Side-chain swaps in a nanobody against a Parasphingorhabdus response regulator

The target is a response regulator from Parasphingorhabdus sp.: MARILIADDDALIGEVVSHILKERGHEVVVADDGAEALEMILLDRPDIIILDNLMPGLKGIEVFTRLQNRTTTATIPVIMLTAQTGRNHMVEAYDAGVTDYMTKPFEPACLADRISDIVDRKCRKLQSSEEPV

The starting nanobody, numbered sequentially along its chain, is: QVQLVETGGGLVQAGGSLRLSCAASGNVENIVIYGWFRQAPGKQRELVAAIFSGGTTIYADSVKGRFTISRDNTKGSVYLQMNSLKPEDTAVYYCAASQVTDDGPDVEYWGRGTQVTVSS

All structures and binding outcomes here are computed predictions, and none has been checked by experiment.

1. The Ala97 to Ser variant, in CDR3, is predicted to bind the target about as well as the starting nanobody. Either side chain only grazes target Leu12, so the added hydroxyl seems to find nothing useful to do. The starting sequence remains the working design.

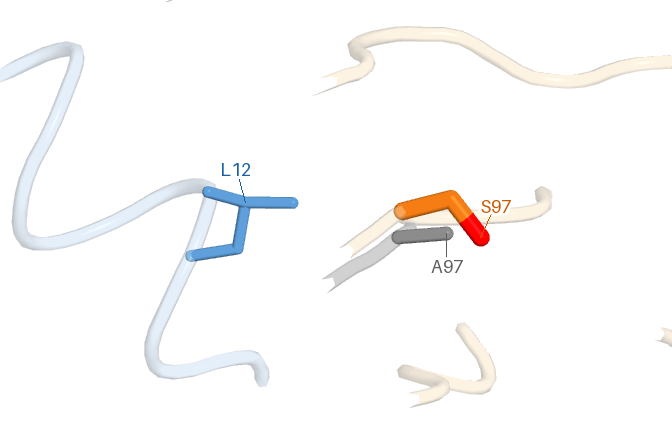
Ala97 to Ser beside target Leu12, with the old side chain gray, the new one orange and the target residue blue. Each close-up shows one of several predicted models, with close polar atoms joined by dashes; a bond that most other predictions lack is treated as absent in the text.

2. Given Asp106 to Asn in CDR3, predicted binding stays level. Asp106 forms a salt bridge with target Lys104 but also sits near the target's acidic Asp8, Asp10 and Asp52. Asn hydrogen-bonds to Asp10 and gives up both the repulsion and the salt bridge, which plausibly cancel. Binder Pro105 also loses contact with target Leu54. The swap is not kept.

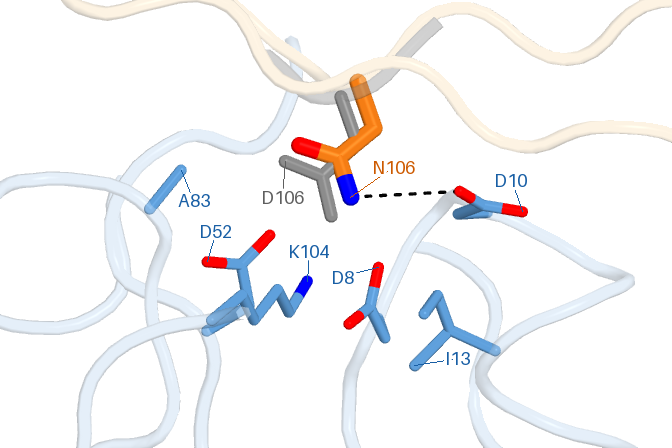
Asp106 to Asn, with target Asp8, Asp10, Asp52 and Lys104.

3. Once Gly35 to Tyr is introduced in CDR1, the nanobody is expected to become a far weaker binder. Gly35 lies just within reach of target Leu12. The Tyr variant cannot be placed reliably on the target, so there are no new contacts to read, but there may be no room for a ring here. Gly stays.

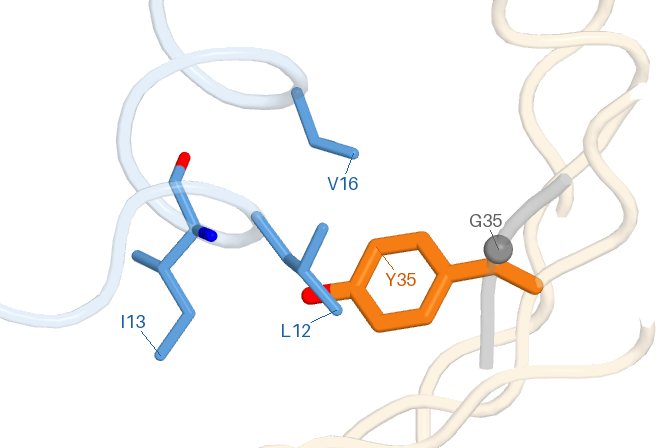
Gly35 to Tyr, with target Leu12, Ile13 and Val16.

4. Ile58 to Ser within CDR2 is predicted to disfavor binding. Ile58 rests against Val16 and His19 on a target helix, while Ser reaches only Ile20. Binder Ala50 picks up target Val16, and the backbone of binder Gly54 hydrogen-bonds to target Glu107, but these apparently cannot replace the larger nonpolar side chain. Ile stays.

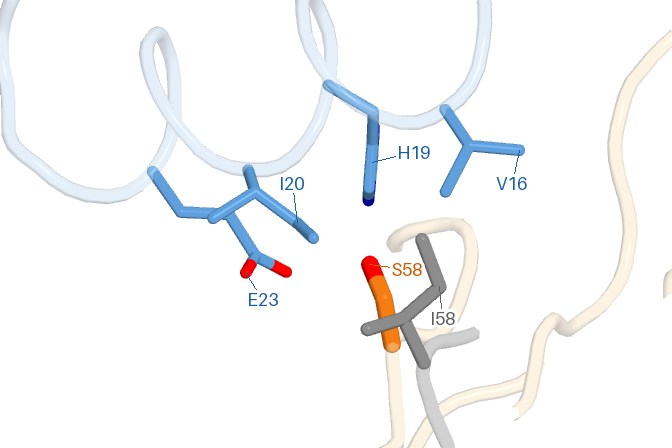
Ile58 to Ser, with target Val16, His19 and Ile20.

5. The Ala96 to Met variant, in CDR3, binds worse in the prediction. Ala only brushes target Leu12, whereas Met presses against both Ala11 and Leu12. Binder Val32 and Ile58 gain contacts too, but framework Leu47 loses target Val16 and His19. The longer side chain may shift the nanobody off that part of the helix, and the swap is dropped.

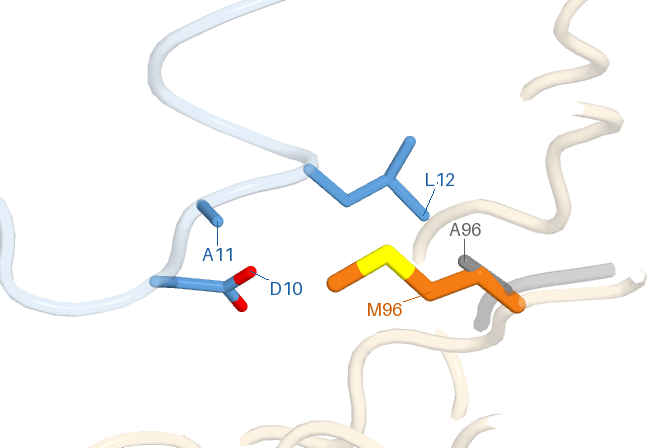
Ala96 to Met, with target Asp10, Ala11 and Leu12.

6. With Gly104 to Asp in CDR3, computed binding holds steady. Both residues make only glancing contact with target Leu54, which suggests a peripheral position where the added charge matters little. The working design is unchanged.

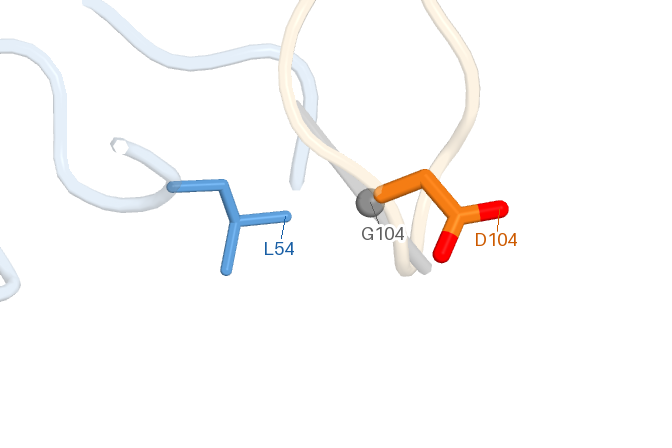
Gly104 to Asp, beside target Leu54.

7. Once Ser98 to Lys is made in CDR3, the nanobody is predicted to be a much weaker binder. Ser98 hydrogen-bonds to target Asp10 while tucked against Leu12 and Ile13. Lys might look like a natural partner for Asp10, but the variant yields no trustworthy bound structure. The long, charged side chain probably does not fit, and Ser stays.

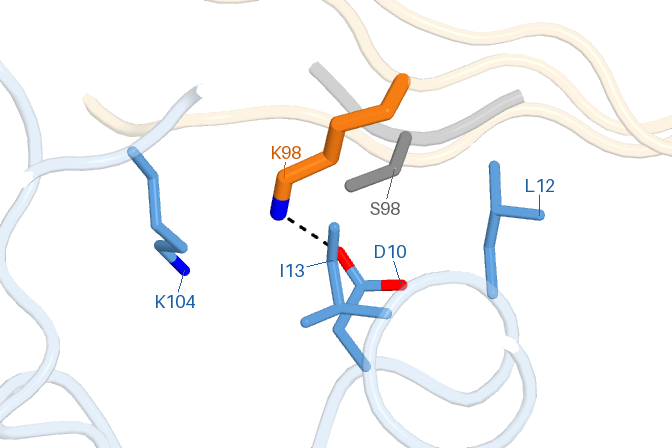
Ser98 to Lys, with target Asp10, Leu12 and Ile13.

8. Val100 to Ile within CDR3 has a neutral influence on modelled binding. Both side chains lie against target Ala83 and Lys104. The extra carbon seems to be tolerated without reaching anything new, so the working design keeps Val.

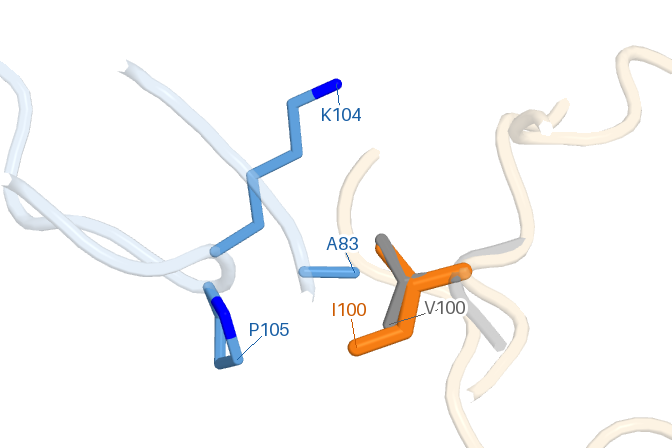
Val100 to Ile, with target Ala83, Lys104 and Pro105.

9. The Asp106 to Leu variant is predicted to bind about as well as the working design. Leu trades the salt bridge and the acidic repulsion for nonpolar contact with target Ile13, Ala83 and Lys104. Meanwhile, binder Ile33 loses target Val16, and binder Ser98 loses target Leu12 and Ile13. As with Asn, gains and losses appear to balance, and Asp stays.

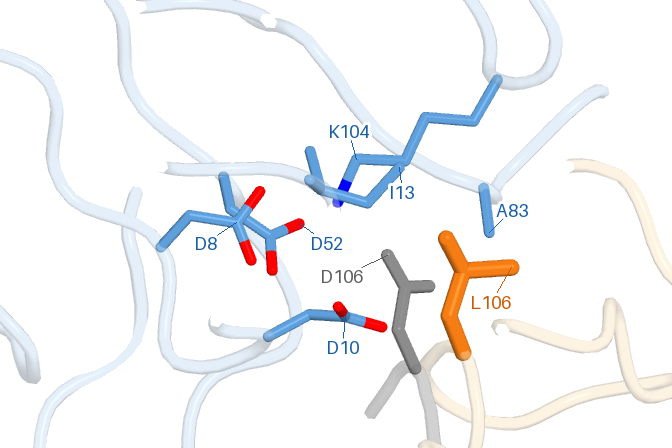
Asp106 to Leu, with target Asp10, Ile13, Ala83 and Lys104.

10. Given Ile58 to Thr, expected binding stays level. Thr gives up target Val16, which binder Ala50 now covers, but it touches target His19 and Ile20 and hydrogen-bonds to His19 and Glu23. Unlike Ser, it keeps a branched shape and a methyl group, which together with the new bonds may explain why it matches Ile. It is not carried forward.

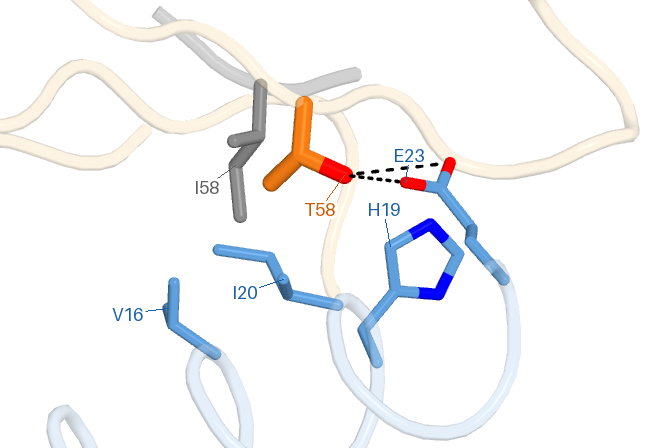
Ile58 to Thr, with target Val16, His19, Ile20 and Glu23.

11. Once Ile58 to Asn is introduced, the nanobody becomes a weaker binder in the model. Like Thr, Asn leaves target Val16, touches Ile20 and hydrogen-bonds to His19 and Glu23. However, it no longer nestles against His19, and the backbone of binder Tyr59 loses its bond to that residue. Gains elsewhere, including a salt bridge from binder Arg45 to target Glu15, do not compensate. A branched, partly nonpolar shape seems to matter more here than hydrogen bonds alone, and Ile stays.

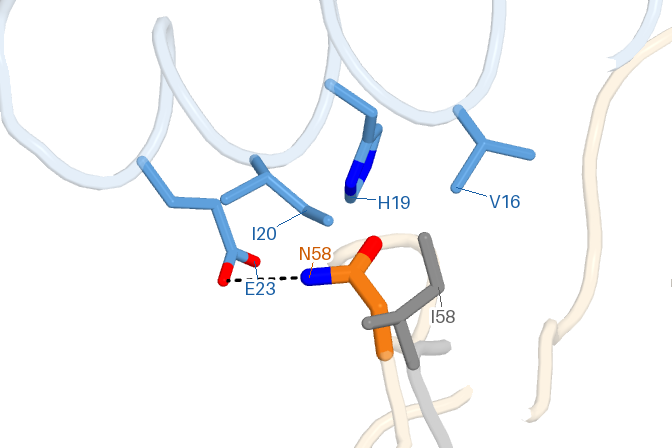
Ile58 to Asn, with target Val16, His19, Ile20 and Glu23.

12. Ser98 to Glu is predicted to disfavor binding. Glu touches target Asp10 and Ile13, but loses Ser's hydrogen bond to Asp10 and its contact with Leu12. It also puts a negative charge beside Asp10. Since the oppositely charged Lys fares poorly too, size probably contributes along with repulsion. The swap is dropped.

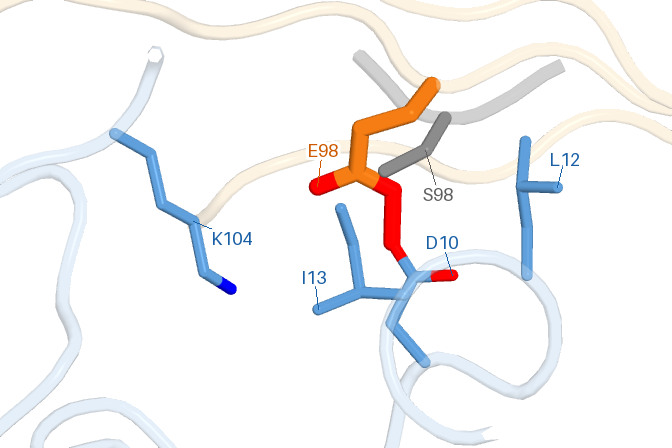
Ser98 to Glu, with target Asp10, Leu12 and Ile13.

13. The Val32 to Ile variant, in CDR1, is predicted to bind the target better. Val touches only target Pro105, while Ile keeps that contact and extends to target Ile13 and Lys104. One more carbon likely fills spare space along this surface, and no contact is lost elsewhere. This variant becomes the working design.

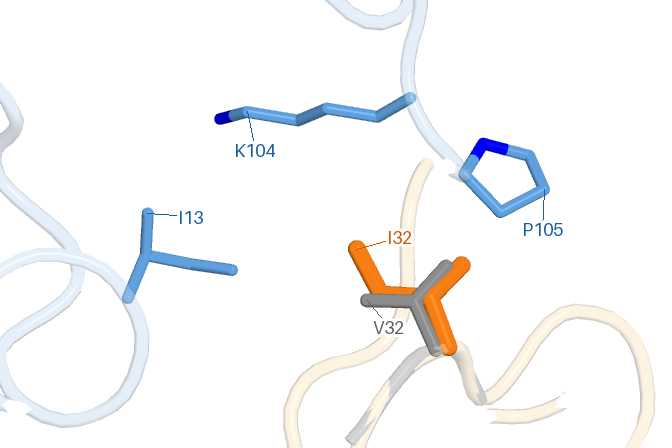
Val32 to Ile, with target Ile13, Lys104 and Pro105.

14. With Thr56 to Asp in CDR2, predicted binding rises. In the working design, Thr56 hydrogen-bonds to target Glu107 and leans on target Pro108. Asp keeps only the Pro108 contact, so the contacts do not explain the gain. Asp56 is carried forward alongside Ile32.

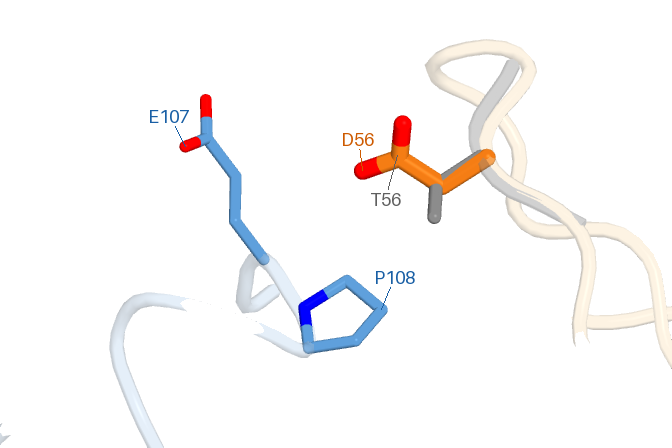
Thr56 to Asp, with target Glu107 and Pro108.

15. Once Val100 to Asn is introduced, the nanobody is expected to be a weaker binder. Val sits against target Ala83 and Lys104, whereas Asn merely skims Ala83. Since Ile is tolerated here, the position appears to need a nonpolar side chain, which would suit alanine's methyl group and lysine's carbon chain. Val stays.

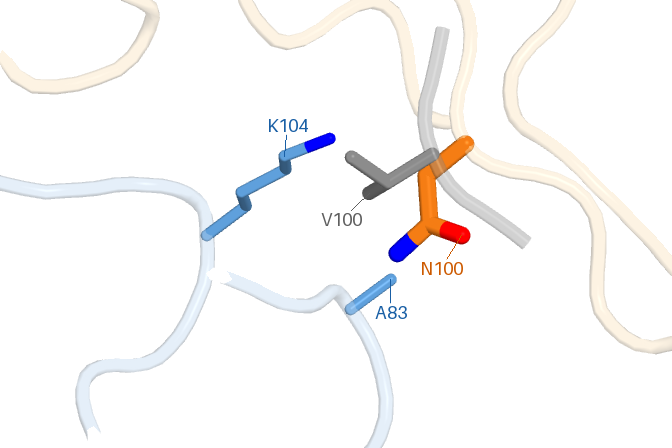
Val100 to Asn, with target Ala83 and Lys104.

16. Glu108 to Leu within CDR3 favors binding in the prediction. Glu touches target Asp10 and Ala11 and hydrogen-bonds to the Ala11 backbone, but its charge lies close to that of Asp10. Leu gives up the bond, still touches both residues and adds target Leu12, which binder Ser98 releases. Less repulsion and more nonpolar contact probably outweigh the lost bond. Leu108 joins the working design.

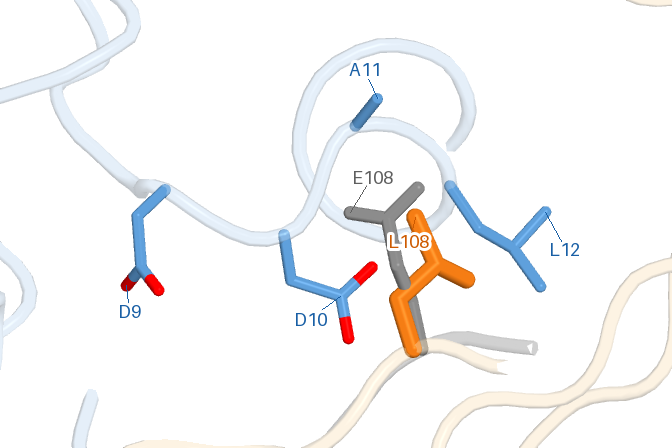
Glu108 to Leu, with target Asp10, Ala11 and Leu12.

17. The Ser98 to Tyr variant is predicted to bind far worse. Tyr contacts target Asp10, Ile13 and Lys104 and hydrogen-bonds to Lys104, but Ser's bond to Asp10 is gone. Binder Val100 also loses target Lys104, and binder Pro105 loses target Leu54. The ring seems to make its contacts at the expense of the surrounding loop, consistent with the size problem suggested by Lys and Glu. Ser stays.

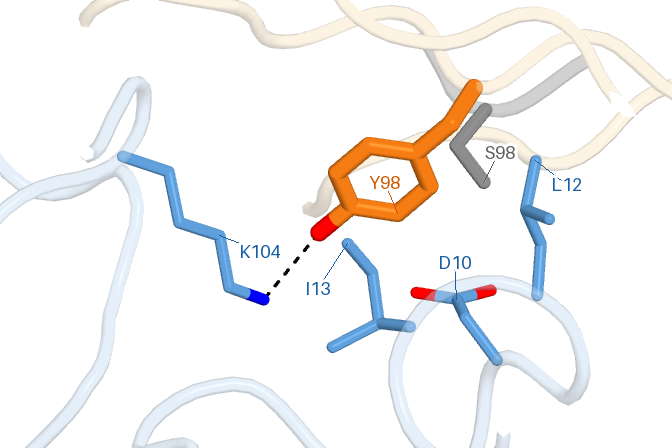
Ser98 to Tyr, with target Asp10, Ile13 and Lys104.

The best design overall carries Val32 to Ile, Thr56 to Asp and Glu108 to Leu, and is predicted to bind far better than the starting nanobody: QVQLVETGGGLVQAGGSLRLSCAASGNVENIIIYGWFRQAPGKQRELVAAIFSGGDTIYADSVKGRFTISRDNTKGSVYLQMNSLKPEDTAVYYCAASQVTDDGPDVLYWGRGTQVTVSS

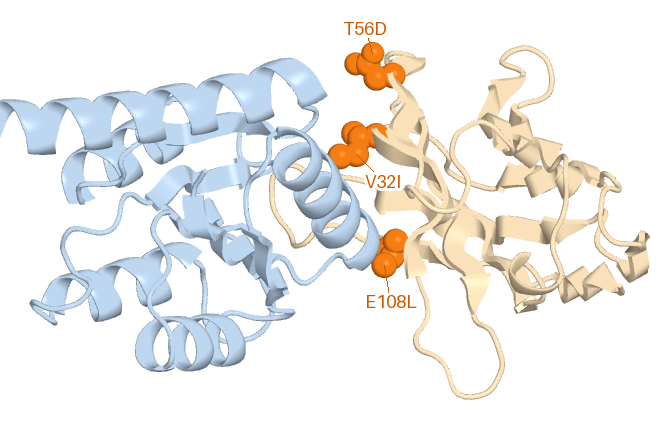
The whole final complex, with the target pale blue, the nanobody pale orange and the side chains that differ from the start as orange spheres.

The predictions favor a binder that covers the target's Leu12, Ile13 and Val16 helix face, and its stretch from Lys104 to Pro108, with well-fitted nonpolar side chains. On the nanobody, that means Ile at 32, Leu at 108, Val or Ile at 100, and a branched Ile or Thr at 58. Binder Ile33, Phe37, Leu47 and Phe52 also carry the modelled interface, as does a salt bridge from binder Lys64 to target Glu23, though no variant tests these positions.

Near target Asp10, the predictions favor a small, hydrogen-bonding Ser at binder position 98 and disfavor Glu at either 98 or 108. Binder position 106 accepts Asp, Asn or Leu about equally, and Asp is preferred to Thr at 56 for no evident structural reason. The swaps to avoid, as modelled, are added bulk at binder positions 35, 96 and 98, Ser or Asn at 58, and a polar residue such as Asn at 100.